# Reading a minibinder interface with a DUF1440 protein

The starting design is a 66-residue minibinder whose three helices lie against helices and a loop of its target, a DUF1440 domain-containing protein from Deinococcus.

Starting design: GLRKFFKAFLKFFLLNLAARYNPKLAPKLIEFIAREIAKIFGPPFGKLAYDYLSEVYKKRLERQLQ

Target sequence: MTSALQLARALLRRDPPASPAYRGALIGLAAGAAGTLIMGQYWVRVAPLLSGPAQEQPESGEGQDAGPQGDQDIISPLGQTHENGESSTAALGRHLYTALTHRVPEPGTRAALSEGVHWAMGVFGGAAYGALLARRPGPPSGLAVSGLLWGAALWLVMDETVTPLLGLQDGPRAGDARTHGNRLGAHLGYGLGLGLSAAALNRVLPR

Structure prediction before any mutation:
Amino acid sequence: MTSALQLARALLRRDPPASPAYRGALIGLAAGAAGTLIMGQYWVRVAPLLSGPAQEQPESGEGQDAGPQGDQDIISPLGQTHENGESSTAALGRHLYTALTHRVPEPGTRAALSEGVHWAMGVFGGAAYGALLARRPGPPSGLAVSGLLWGAALWLVMDETVTPLLGLQDGPRAGDARTHGNRLGAHLGYGLGLGLSAAALNRVLPR
Amino acid sequence: GLRKFFKAFLKFFLLNLAARYNPKLAPKLIEFIAREIAKIFGPPFGKLAYDYLSEVYKKRLERQLQ
């Protein structure tokens, strides 16, 4: 019985050795780009179905300032470091630009900076995933699950904790359940795209 | 890897909590953030982050005194 269990376990694993972390990171960079594209599609196609056609990406503070649906929720010791209606990626991009150039970016530049920050976070978040969790070929379902968990963890760490604590967006009480749900959903889309792409790349690229 | 990330994240969270209730600790939070950036991106970026966040904090203090 023990030998049969050991044989069954060995046959079911089919695990080649883990690749170096740098190979995982490179796979994760590419897979993170794919995940970022999927996240963008979530915001365009799925989020309006859950929030209604007039609401796209509620960034921060944008939750209809026409009336007090809820107060601003400033939990950062640094205070509010985003402007009203400014997304966390736009705020971070503005801070980076201002720190490097000592100038305030124009609206078009702010949009480009926000997009750049968004992509950098997706790509480097993917690299970390690849280095830590995608160093072996495996079934697409296994990496889809780990990718989904990574996306959810990234949402919890970044959107619900780090960016509010840096003042780059309002704290968790400012948004309603749909706002938090859409942000989580976007990160789950990112994670799914990330994990499936990493699975494909792990199978086709040399070890 | 994950152990180091968890320790850094926990320290970030605890420093934020401490600085929320004792604003004199905000400079230590800024120092921590700058050190983590320097570890990831190199010392020049750590210094840049420190200088910038210190200015943000000083401007916040000036508004509170008005």

Binder helix 1 meets a hydrophobic helical patch running from target Val157 to Leu166, while helix 3 meets another helical surface around target His95. All three binder helices touch the target loop between Ile75 and Gly79.

Every structure here is predicted, and every outcome is inferred from those models without measurement. Each design is built on and compared with the baseline, the best design so far.

## Binder helices 1 and 2

What does p.Asn16Gln do? The design ranks worse. Binder Asn16 sits against target Pro77 and Leu165, and with glutamine the complex cannot be modelled confidently. A longer polar side chain may be awkward beside these nonpolar neighbours.

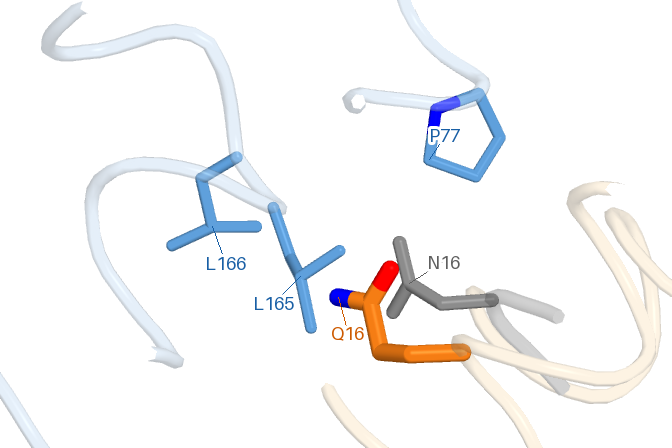
The p.Asn16Gln site, with the old side chain in gray, the new in orange, and target Pro77, Leu165 and Leu166 in blue. These views use one predicted model apiece and draw its polar contacts as dashes; the text follows the consensus of the predictions, so the two can differ.

How does p.Ile30Met fare in helix 2? The ranking hardly moves, so the baseline stays. Methionine gives up isoleucine's contact with target Leu78, while binder Arg20 gains a hydrogen bond to the backbone of target Ile74, perhaps compensating.

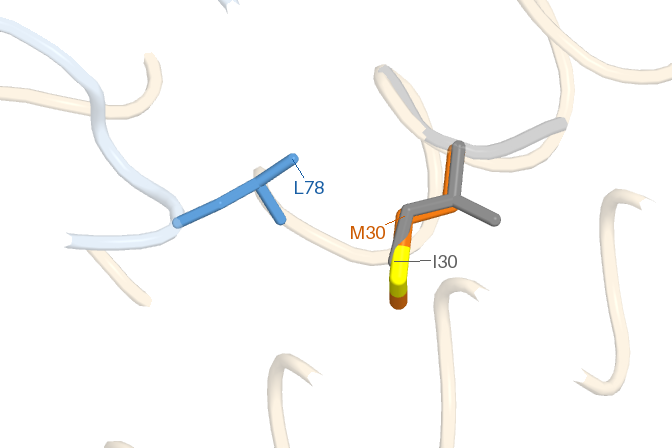
The p.Ile30Met site beside target Leu78.

And p.Ile33Ala, a turn further along? Its predicted effect is negative. Binder Ile33 only grazes target Leu166, yet the alanine design has no reliable placement. That faint contact explains little; isoleucine may instead support the binder's own fold.

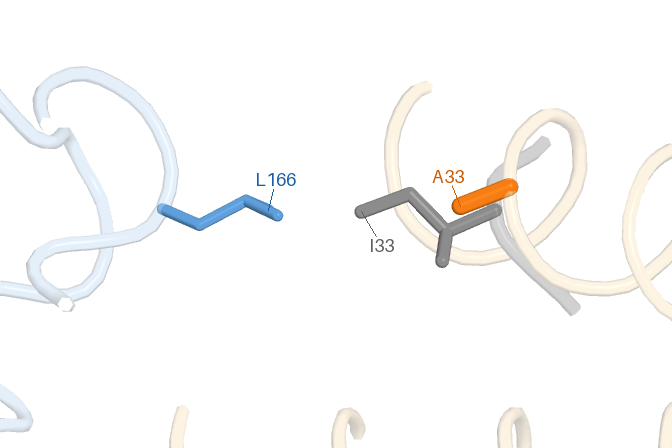
The p.Ile33Ala mutation near target Leu166.

What follows from p.Phe13Tyr + p.Gln64Leu? This design ranks better and becomes the baseline. In helix 1, Phe13 merely brushes target Thr161 and Leu165, whereas Tyr13 settles against Leu165. Binder position 64, in helix 3, makes no lasting target contact either way. Closer aromatic packing is a plausible cause, but neither mutation can be credited alone.

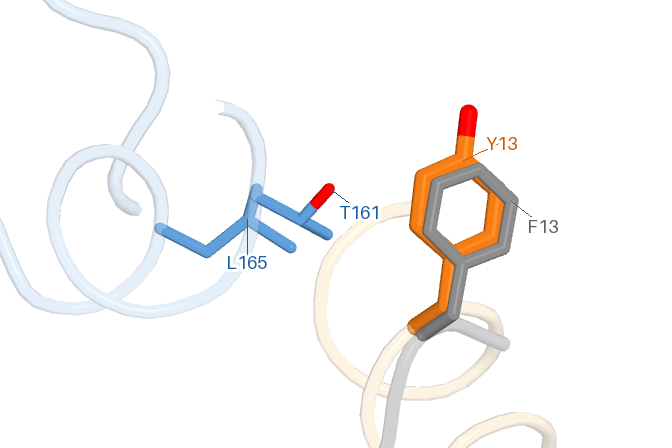
The p.Phe13Tyr mutation with target Thr161 and Leu165.

## The target loop and the His95 helix

Where does p.Ile33Thr + p.Arg60Ser land? It ranks far worse. In the baseline, Arg60 of helix 3 lies against target Leu78 and Gly79 and hydrogen-bonds to the Pro77 backbone, while binder Ile33 skims target Leu166. With small polar residues at both positions, no convincing complex emerges, and their shares of the loss cannot be separated.

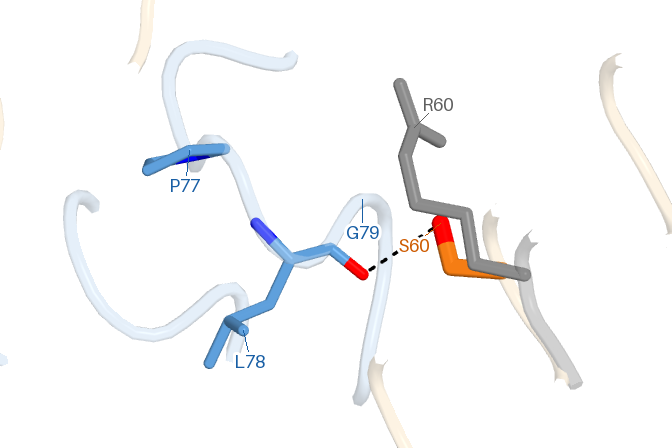
The p.Arg60Ser mutation beside target Pro77, Leu78 and Gly79.

What about p.Arg60Tyr alone? This is expected to be a stronger binder, and it is carried forward. Tyrosine loses the hydrogen bond to target Pro77 but still covers Leu78 and Gly79. A flat ring may suit this spot, where glycine leaves the loop's backbone accessible.

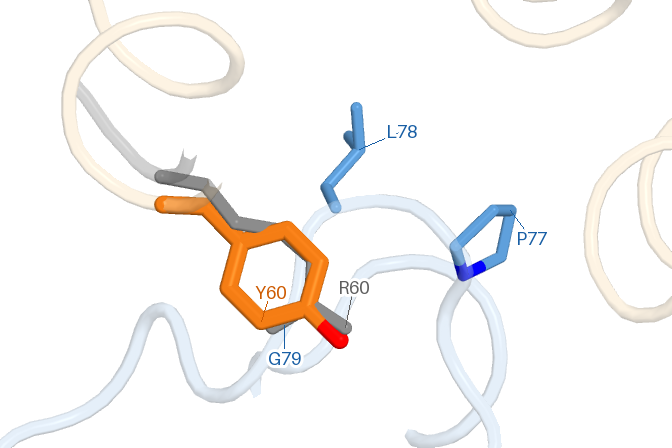
The p.Arg60Tyr site with target Pro77, Leu78 and Gly79.

How does helix 3 respond to p.Tyr52Ser? The predicted effect is strongly negative. Binder Tyr52 hydrogen-bonds to target His95 and rests on His95, Thr98 and Ala99, a surface that serine scarcely reaches. Elsewhere, binder Leu48 trades target Ala99 for Leu96, and binder Val56 picks up target Thr81 and His95. Binder Leu29 and Ile30 lose their loop contacts, suggesting that the binder shifts once the ring is gone.

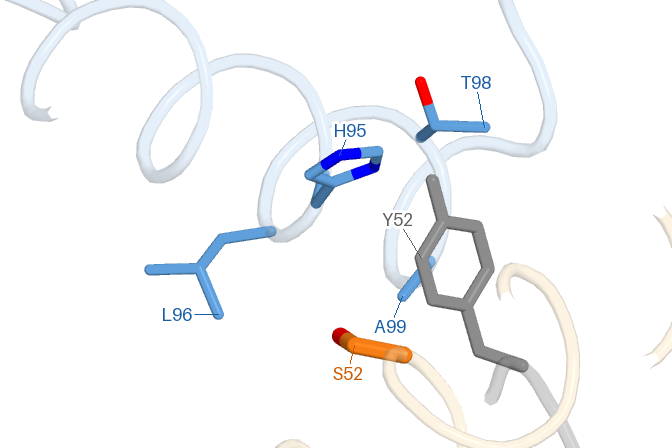
The p.Tyr52Ser mutation facing target His95, Leu96, Thr98 and Ala99.

Back at the loop, what does p.Tyr60Leu bring? It ranks worse than the baseline. Leucine touches target Leu78 and Gly79 just as tyrosine does, so the contacts do not explain the difference. Shape may matter here beyond simple hydrophobicity.

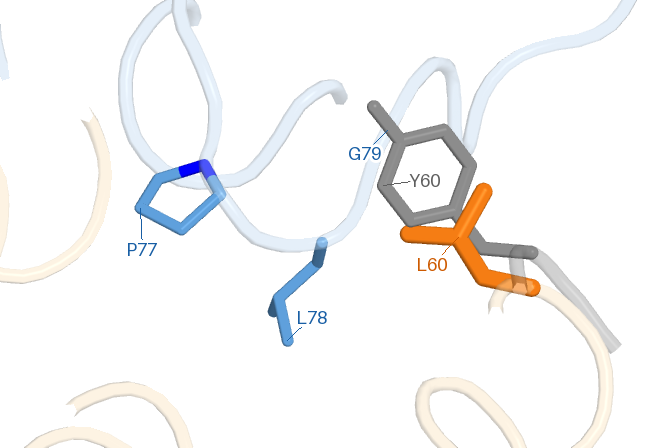
The p.Tyr60Leu site against target Pro77, Leu78 and Gly79.

What happens with the same exchange in p.Tyr52Leu? A much weaker binder is expected. Leucine cannot reproduce tyrosine's hydrogen bond to target His95, and the design finds no dependable position. Together with the serine result, this suggests a need for tyrosine's reach, ring or hydroxyl, without telling them apart.

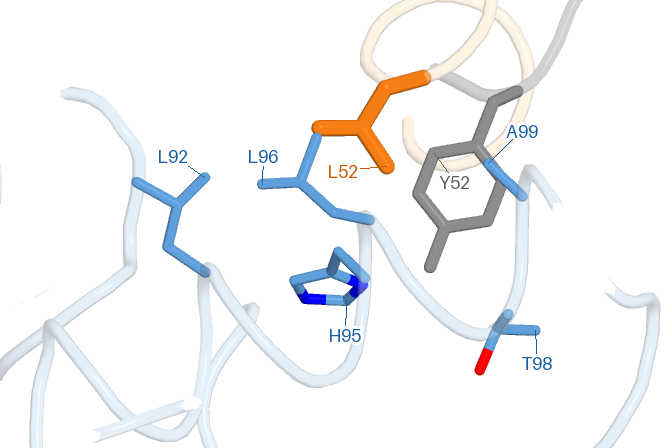
The p.Tyr52Leu mutation among target Leu92, His95, Leu96, Thr98 and Ala99.

## The hydrophobic patch and the neighbouring loop

What is the effect of p.Phe9Gly + p.Phe12Asn in helix 1? The design ranks far worse. Binder Phe9 covers target Val157, Thr161 and Val162, and binder Phe12 covers Val162, Leu165 and Leu166. Without these rings, the modelled arrangement is uncertain. Lost hydrophobic burial is a likely cause, and glycine may also loosen the helix, though neither mutation is isolated.

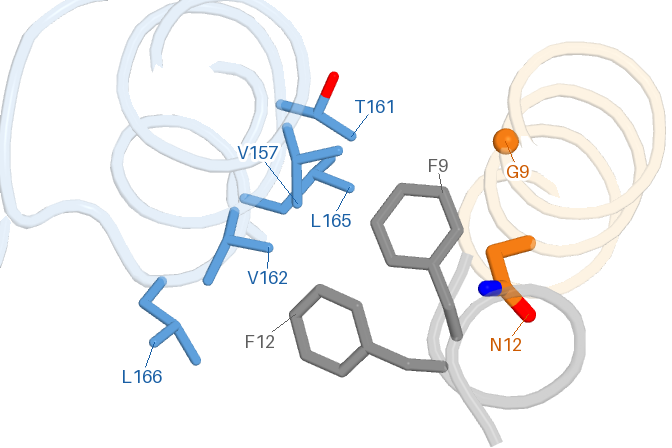
The p.Phe9Gly + p.Phe12Asn design laid onto the earlier pose, with target Val157, Thr161, Val162, Leu165 and Leu166.

How does p.Tyr60Gln compare? Its predicted effect is negative. Glutamine keeps the contacts with target Leu78 and Gly79, so again no lost partner accounts for the result. Its flexible side chain may cover them less snugly than a ring.

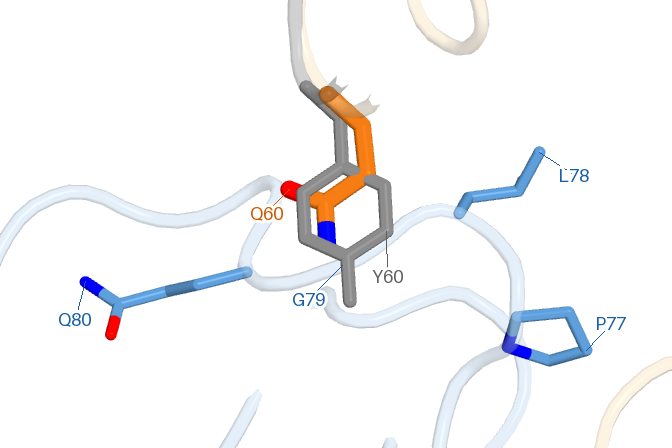
The p.Tyr60Gln site along target Pro77 to Gln80.

What does p.Arg20Ala do to the design? It is expected to be a far weaker binder. In this baseline, Arg20 of helix 1 leans on target Ile75 and hydrogen-bonds to the backbone of Ile74 and Ile75. Alanine only brushes Ile75 and Pro77, and binder Leu29 also loses target Pro77. The loop's edge seems to call for a long side chain.

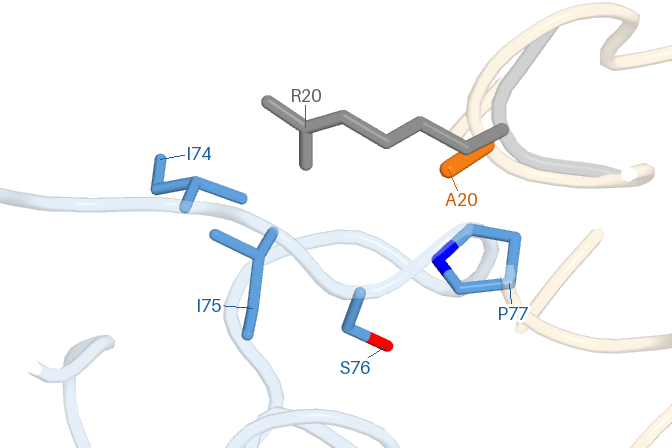
The p.Arg20Ala mutation beside target Ile74, Ile75, Ser76 and Pro77.

Where does p.Tyr60Lys rank? Far worse than the baseline. Lysine retains the contacts with target Leu78 and Gly79 and even restores the hydrogen bond to the Pro77 backbone, so the contacts leave the drop unexplained. Both arginine and lysine make that bond yet trail tyrosine, suggesting that an uncharged ring is worth more here.

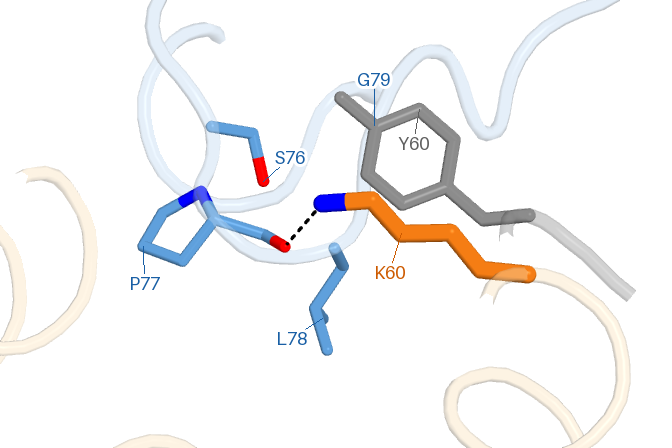
The p.Tyr60Lys site along target Ser76 to Gly79.

What comes of adding a hydroxyl through p.Phe12Tyr? The predicted effect is large and negative. Binder Phe12 nestles among target Val162, Leu165 and Leu166, whereas the tyrosine design cannot be placed with confidence. The hydroxyl probably finds too little room or no polar partner in this greasy patch.

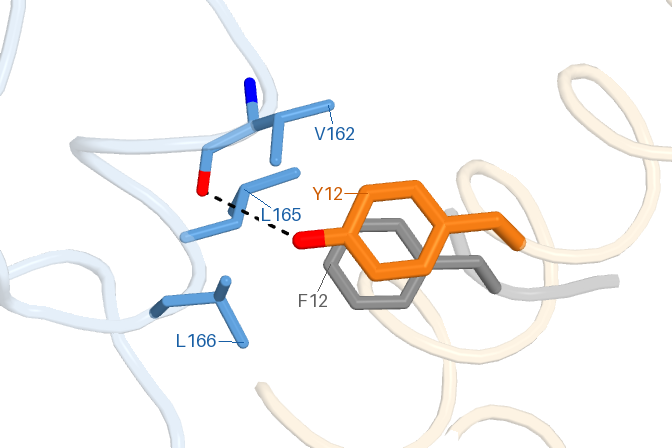
The p.Phe12Tyr mutation with target Val162, Leu165 and Leu166.

And how does p.Asn16Leu fare? It ranks better and becomes the baseline. Where asparagine touches target Pro77 and Leu165, leucine engages Val162, Leu165 and Leu166, a nonpolar surface that plausibly suits it better than asparagine or glutamine.

Other helix 1 contacts rearrange too. Binder Leu2 reaches target Leu132, and binder Tyr13 gains target Val157 and Thr161. Meanwhile, binder Phe9 releases target Thr161 and Val162, and binder Phe12 releases target Leu165.

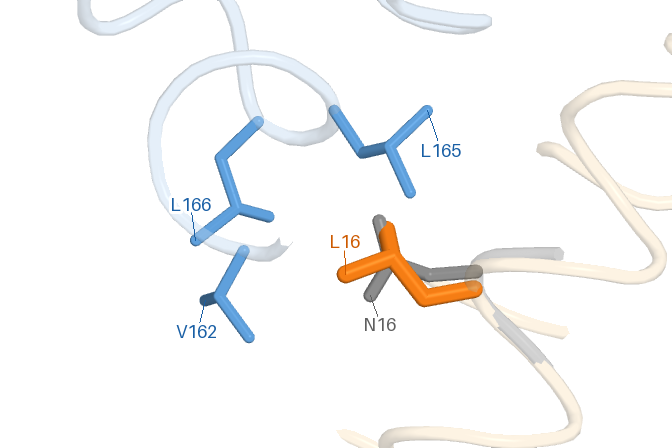
The p.Asn16Leu site, with the old binder laid onto the new pose beside target Val162, Leu165 and Leu166.

## The whole interface

The best design overall carries p.Phe13Tyr + p.Asn16Leu + p.Arg60Tyr + p.Gln64Leu. It ranks far better than the start, and its interface is modelled with confidence.

Final design: GLRKFFKAFLKFYLLLLAARYNPKLAPKLIEFIAREIAKIFGPPFGKLAYDYLSEVYKKYLERLLQ

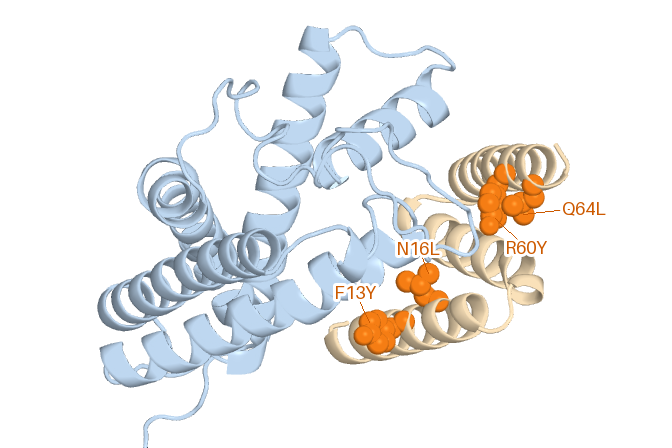
The final complex, with the target in pale blue, the binder in pale orange and side chains that differ from the start as orange spheres.

Against the target's hydrophobic patch, the predictions favor large, mostly nonpolar side chains: binder Phe12 and Leu16, alongside Phe9 and Tyr13, whose evidence comes from paired mutations. At target His95, they favor binder Tyr52, which both packs and hydrogen-bonds. Along the loop, they favor the ring of binder Tyr60 and the reach of Arg20, which in the final model rests on target Ile75 and Leu165 without its earlier hydrogen bonds.

They argue against shrinking binder positions 20, 33 or 52, putting polar groups at 12 or 16, and trading the ring at 60 for a flexible side chain, even one that adds a hydrogen bond.